Q: What chemical problem does this site pose?

A: The target, an RNA polymerase sigma factor from a Bacillota bacterium, presents helices on which aromatic and aliphatic side chains lie among charged ones. A binder must cover the greasy patches without stranding a charge. Every structure and effect described here is computed, and none is measured.

Q: The target sequence is: MKGLRHVGFDELYEENAAAVYGYLMFKLRSEELAEDLLQETFLAVYQSLERAEKIKAPKAWILAIAQNKMVDHLRQKKPLKSLSQAEPSYRQEIDSHLFLGEILDQLAGVEQAIIYGLYVEDLTYSELAGILGIPAGTVKSKAHYARKRLRQWLKEAGK

The starting minibinder, our first template, is: MKLTKEEKEEVIKEIDKMTLALIIFNLEVEEADLSEEIKKEKRKKALEIFDEFIKNARKLLLS

Backbone model:
């Protein structure tokens, strides 16, 4: 098959770039950084196209690359401030005083990724385990605690 | 089509509203006294409702 790798890359990008960008924006709260890491992610996808053809769940695989790039970037920057402390715009409240920033503040970064992956990207525990580099049982237990923490917070904040 | 800075900020706010709504809905479904089959159906329907909007909004930000 002639230069089919370029065709495969274009399809992977078209099908997955929006989801990867959404994940990076959710975690980083920075357009500029999310765009930079999106580009780095898909460069790595391009360099690994042979592997991409063998992968059953390309979205989860590409998100794992994006996760690793993000972790590497944050390690090099070495900020003391957690990304969960991103400055939210919650002074303009939407529907009962809730902003996405407030939910992020309740969760550790791994828990944020799990909740987002489960509910916004419809990922399985197994897929999240691969993305985050932790056992699937750990993903399941962290999901359990994250849900309980969010439910308690919503009960206290919703009134 | 190129969005202004202000337009991008508004699209981001709308994505955040939808993301939060989806998360809250799924928390409510998980808590509900429903079978796992029905919970999966409700989560799927919620994704169908929001997926077209969220996907298109993200593409606007990338253009």
């Amino acid at each position: 098959m002639k230069g089919l790798r370029h065709v495969g890359f274009d399809e992977l990008y078209e099908e997955n770039a929006a989801a990867v960008y959404g994940y990076l924006m959710f975690k980083l709260r920075s357009e500029e950084l999310a765009e930079d890491l999106l580009q780095e992610t898909f460069l790595a996808v391009y360099q690994s196209l042979e592997r991409a053809e063998k992968i059953k769940a390309p979205k989860a695989w590409i998100l794992a690359i994006a996760q690793n790039k993000m972790v590497d970037h944050l390690r090099q920057k070495k900020p003391l401030k957690s990304l969960s402390q991103a400055e939210p715009s919650y002074r303009q409240e939407i529907d009962s005083h809730l902003f996405l920033g407030e939910i992020l503040d309740q969760l550790a970064g791994v828990e944020q990724a799990i909740i987002y992956g489960l509910y916004v990207e419809d990922l399985t525990y197994s897929e999240l385990a691969g993305i985050l580099g932790i056992p699937a049982g750990t993903v399941k237990s962290k999901a359990h605690y994250a849900r309980k923490r969010l439910r308690q917070w919503l009960k206290e904040a919703g009134k | 089509m190129k969005l202004t800075k202000e337009e991008k900020e508004e699209v981001i706010k709308e994505i955040d509203k939808m993301t939060l709504a989806l998360i809250i809905f799924n928390l409510e479904v998980e808590e509900a006294d429903l079978s796992e089959e029905i919970k999966k159906e409700k989560r799927k329907k919620a994704l169908e409702i929001f997926d077209e909007f969220i996907k298109n909004a993200r593409k606007l930000l990338l253009s």

What does Leu27Pro+Glu31Arg+Lys59Glu do to the binder?

A: It brings a large predicted loss, with no reliable pose. In the first helix, Leu27 lies against target Arg147 and Leu150, and Glu31 pairs with target Arg151. Proline probably distorts the helix, while arginine would face a like charge. Lys59 only grazes the target.

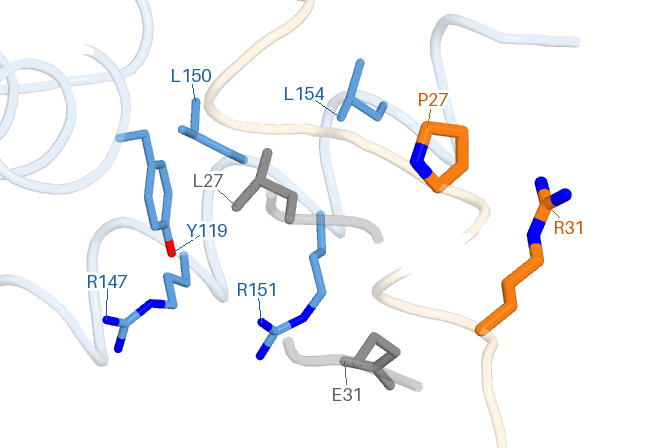
Leu27Pro+Glu31Arg near target Arg147, Leu150 and Arg151, with old side chains gray, new ones orange and target residues blue. Here and below, any dashes link polar atoms that lie close in one sampled model; the description keeps to bonds found in a majority of the models.

Q: And Glu30Gln+Lys55Glu+Arg58Asn?

A: This mutant ranks far lower and cannot be placed with confidence. Arg58, in the second helix, hydrogen-bonds to target Tyr116 and forms a salt bridge with target Glu121. Short, neutral asparagine is unlikely to do both. The other two positions make only glancing contact, though they may contribute.

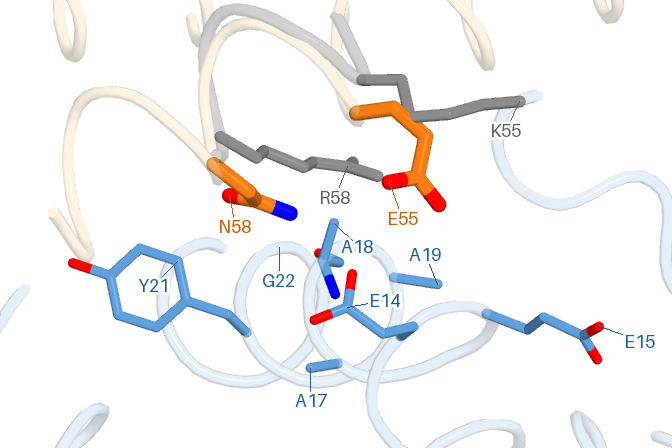
Arg58Asn+Lys55Glu near target Ala18, Tyr21 and Gly22.

Q: What about Glu31Gln+Leu47Asp?

A: Binding is predicted to weaken sharply, leaving the pose uncertain. Glutamine gives up the salt bridge to target Arg151, and aspartate puts an acid where leucine touches target Asp122. Their effects cannot be separated here.

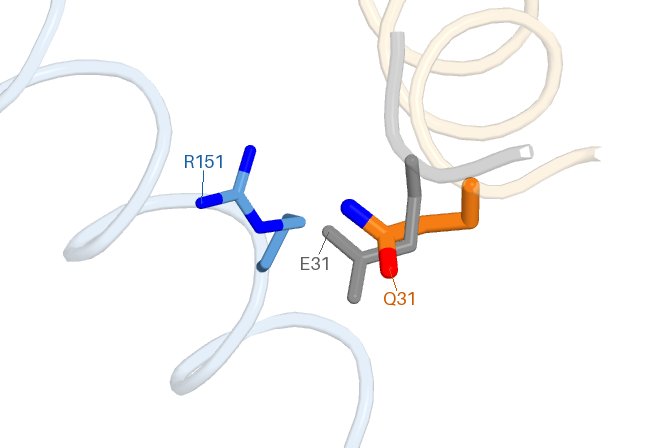
Glu31Gln beside target Arg151.

Q: How does Ile12Met+Asn26Leu fare?

A: It ranks far lower, with no dependable pose. Both are first-helix contacts: Ile12 rests on target Glu31, and Asn26 on target Tyr119. Changing isoleucine's shape or removing the polar amide may spoil the fit, but the contacts do not settle which.

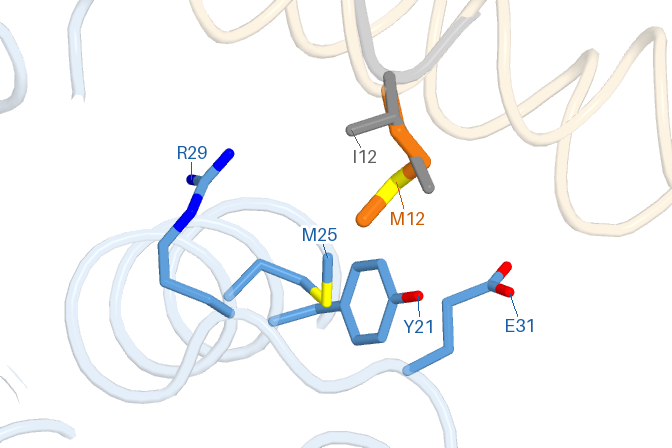
Ile12Met near target Met25, Arg29 and Glu31.

Q: And Lys13Glu+Leu22Lys?

A: This is predicted to strengthen binding, and it becomes the template. Leu22 simply packs against target Val120. Lysine keeps that contact, adds target Tyr119, hydrogen-bonds to the Val120 backbone and pairs with target Asp122. A greasy stem with a charged tip seems to suit this edge. Position 13 stays peripheral, though its share is untested.

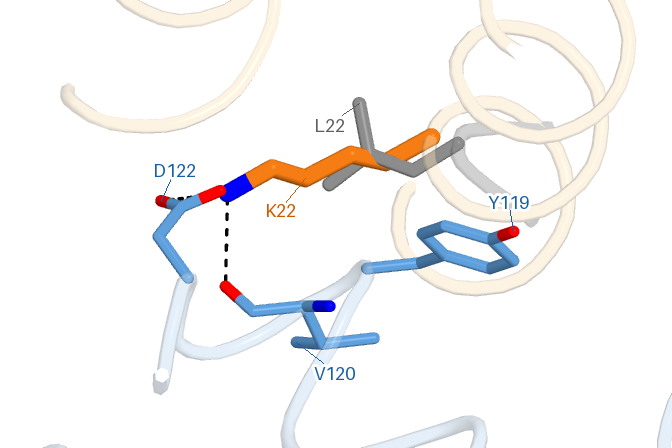
Leu22Lys with target Tyr119, Val120 and Asp122.

Q: What follows from Lys22Leu+Leu47Gln+Leu62Asn?

A: A large predicted loss, and no trustworthy pose. Leucine cannot make the polar bonds of Lys22, and Leu62 gives up its hydrophobic side chain against target Ala17, Tyr21 and Leu38. Leu47 is marginal. The starting design also has Leu22, so that reversal may not explain everything.

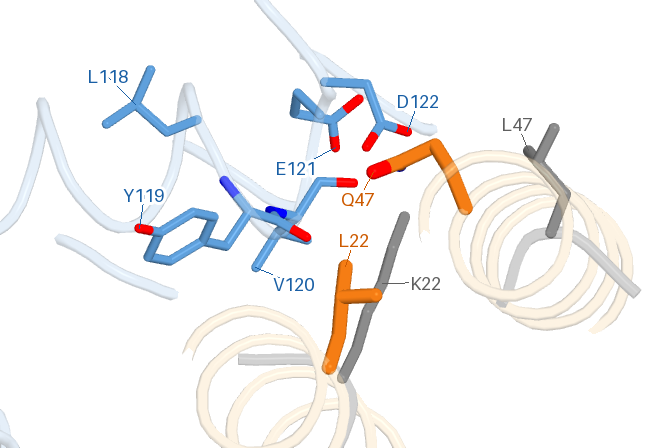
Lys22Leu+Leu47Gln near target Val120, Glu121 and Asp122.

Q: What about Leu47Asp+Phe50Tyr+Asp51Thr, in the second helix?

A: It ranks higher and is the new template. Tyr50 meets target Val120, whereas phenylalanine has no steady contact, and Thr51 removes an acid near target Asp122. Both plausibly help, although Asp47 now sits close to the like charge of target Glu121. The pose also shifts: binder Ile15 gains target Met25, and binder Glu30 hydrogen-bonds to target Tyr119. No single mutation can take the credit.

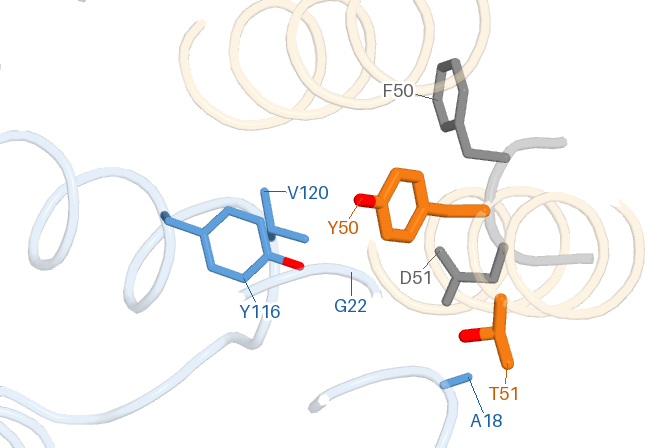
Phe50Tyr+Asp51Thr near target Ala18, Tyr116 and Val120.

Q: And Leu20Lys+Glu31Gln+Ala57Ser?

A: The ranking holds level, so the template stays. At position 20, lysine keeps leucine's contacts with target Gly101 and Leu104, trading target Leu100 for a salt bridge to target Asp105. Gln31 still touches target Arg151 without the charge pairing, which appears dispensable in this template. Position 57 has no lasting contact.

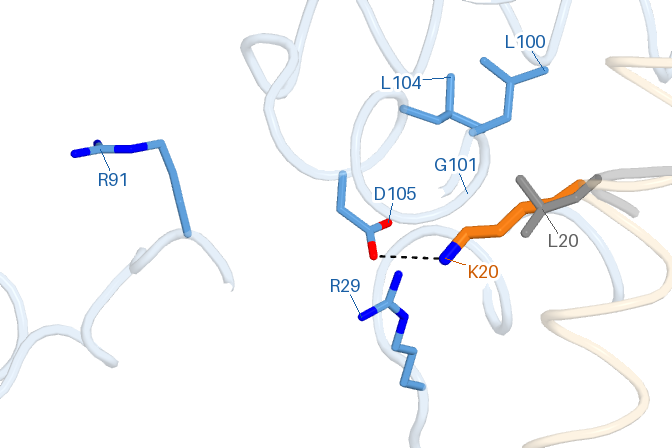
Leu20Lys among target Leu100, Gly101, Leu104 and Asp105.

Q: How about Leu20Lys+Lys42Leu+Lys59Glu?

A: Predicted binding is essentially unchanged. Lys20 again loses target Leu100, this time without the salt bridge, while binder Lys8 pairs with target Glu31. Positions 42 and 59 stay off the interface, which probably explains their tolerance.

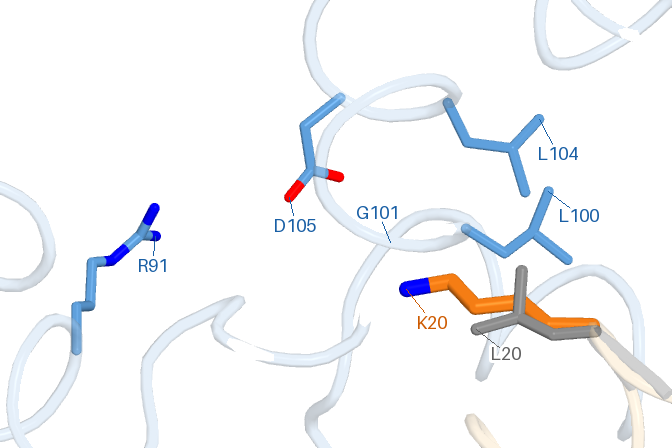
Leu20Lys near target Gly101 and Leu104.

Q: What does Ile38Glu+Leu61Met+Leu62Asn do?

A: It ranks alongside the template. Methionine rests on target Glu31 just as Leu61 does. In the shifted pose, position 62 faces target Glu35, and asparagine adds a hydrogen bond there, so a polar group seems acceptable. Position 38 makes no steady contact.

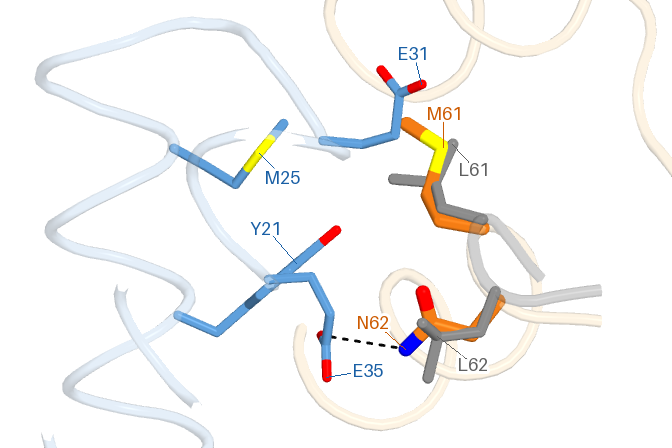
Leu61Met+Leu62Asn near target Glu31 and Glu35.

Q: And Glu13Gly+Lys22Gln+Arg58Glu?

A: The predicted loss is large, with no convincing pose. In this template Arg58 hydrogen-bonds to target Tyr13, lies against target Tyr21 and Leu38, and pairs with target Glu35, which would likely repel glutamate. Gln22 also removes the charge beside the target Val120 backbone, and glycine at peripheral position 13 may loosen the helix.

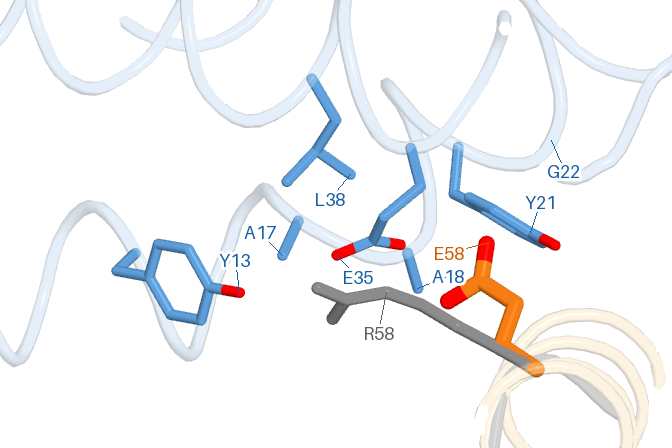
Arg58Glu near target Tyr13, Tyr21, Glu35 and Leu38.

Q: What about Leu20Lys+Lys42Leu?

A: Neither a gain nor a loss is predicted. Lys20 reaches target Asp105 in place of target Leu100, and position 42 remains out of contact. The new salt bridge apparently offers no net advantage over leucine's packing.

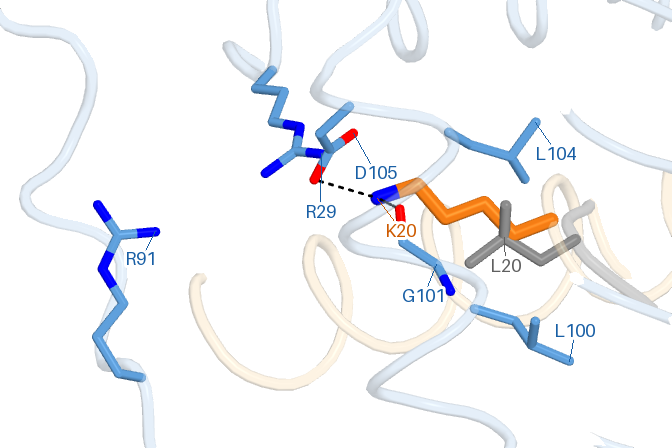
Leu20Lys with target Leu100, Leu104 and Asp105.

Q: How does Glu9Gly+Lys22Tyr+Ile54Leu fare?

A: It is predicted to weaken binding greatly, and the pose becomes unreliable. A rigid ring may be unable to copy lysine's hydrogen bond to the target Val120 backbone. Ile54 fits against the small target residues Ala18 and Gly22, where different branching could matter. Glu9 has no steady contact, but glycine could destabilize its helix.

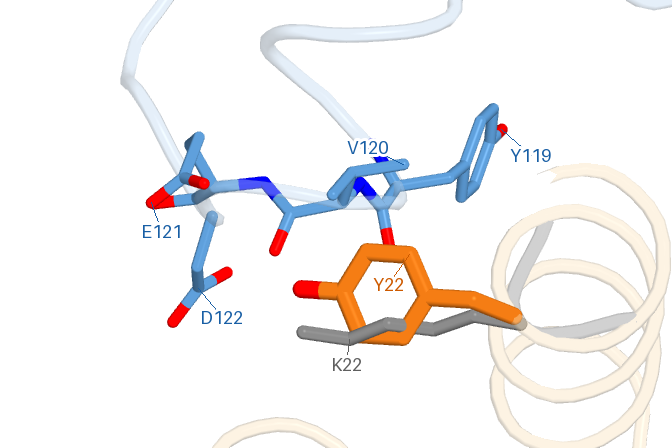
Lys22Tyr near target Tyr119, Val120 and Asp122.

Q: And Lys22Tyr+Leu27Phe+Arg43Ser?

A: This mutant ranks far lower, without a credible pose. Tyrosine again replaces the hydrogen-bonding lysine. Leu27 nestles among target Tyr119, Arg147, Leu150, Arg151 and Leu154, where phenylalanine may be too bulky. Arg43 merely brushes target Asp122.

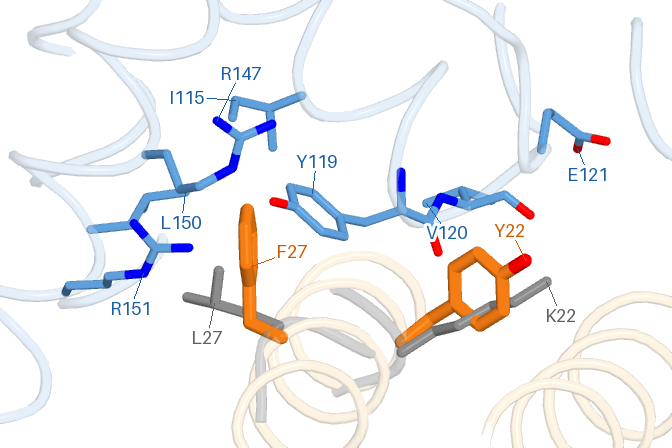
Leu27Phe+Lys22Tyr near target Tyr119, Val120, Arg147 and Leu150.

Q: What does Leu20Lys+Glu31Gln do?

A: It leaves the ranking about the same. Lys20 gains a salt bridge to target Asp105 as Gln31 loses one to target Arg151, and binder Glu13 pairs with target Arg29. Both mutated positions keep some packing, which may be enough.

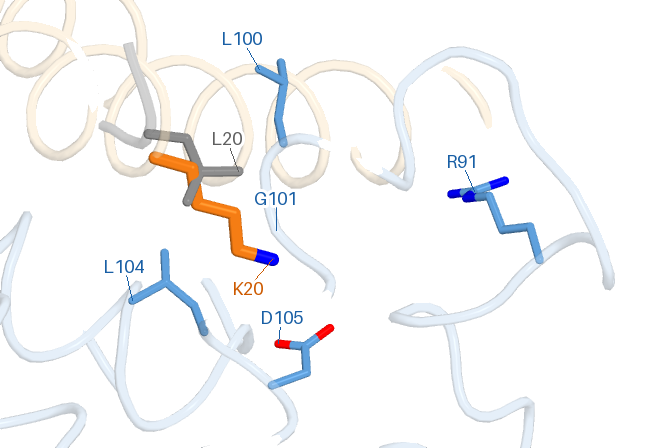
Leu20Lys beside target Gly101, Leu104 and Asp105.

Q: And Glu14Gly+Leu20Lys?

A: No real change is predicted. Lys20 pairs with target Asp105 but also approaches positively charged target Arg29, perhaps offsetting the benefit. Position 14 has no stable contact, and this helix evidently tolerates glycine there.

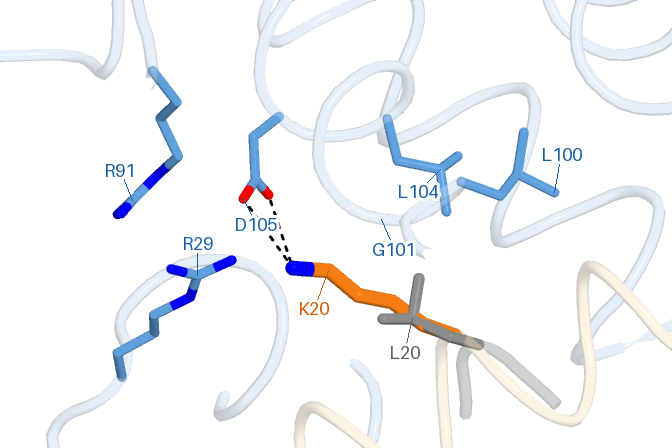
Glu14Gly is not drawn in this view of Leu20Lys near target Arg29, Leu104 and Asp105.

Q: Which design ranks highest overall?

A: The template carrying Lys13Glu+Leu22Lys+Leu47Asp+Phe50Tyr+Asp51Thr. It ranks far above the start and has a confidently predicted interface.

Its sequence is: MKLTKEEKEEVIEEIDKMTLAKIIFNLEVEEADLSEEIKKEKRKKADEIYTEFIKNARKLLLS

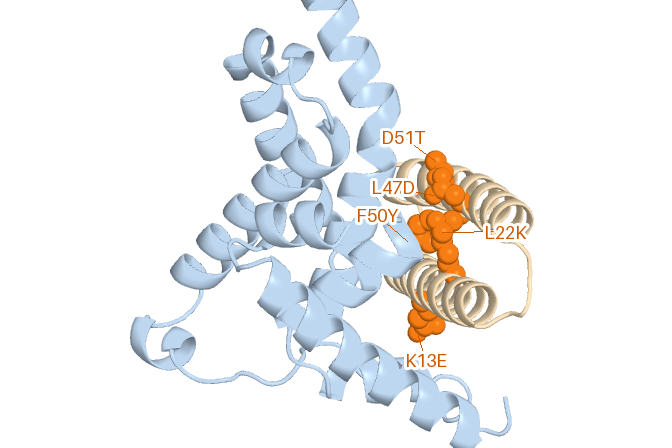
The final complex, with the target pale blue, the binder pale orange and side chains that differ from the start as orange spheres.

Q: So what does this target want from a binder?

A: The predictions favor a first helix with aliphatic side chains at 12, 15, 23, 24 and 27, covering target Met25, Ile115, Tyr119, Leu150 and Leu154. Polar groups line that patch: Lys22 bonds to the target Val120 backbone, Asn26 to the target Tyr119 backbone, and Glu30 pairs with target Arg147 and Arg151. On the second helix, they favor Tyr50 against target Val120, Ile54 over target Ala18 and Gly22, neutral Thr51, and Arg58 reaching target Tyr13 and Glu35.

In the final pose, position 20 accepts leucine or lysine, 31 glutamate or glutamine, 61 leucine or methionine, and 62 leucine or asparagine. The predictions argue against replacing Lys22 or Arg58, and against proline or a bulky ring at 27, although each of those changes comes only in company with others. Extra salt bridges at the rim do not by themselves bring a predicted gain.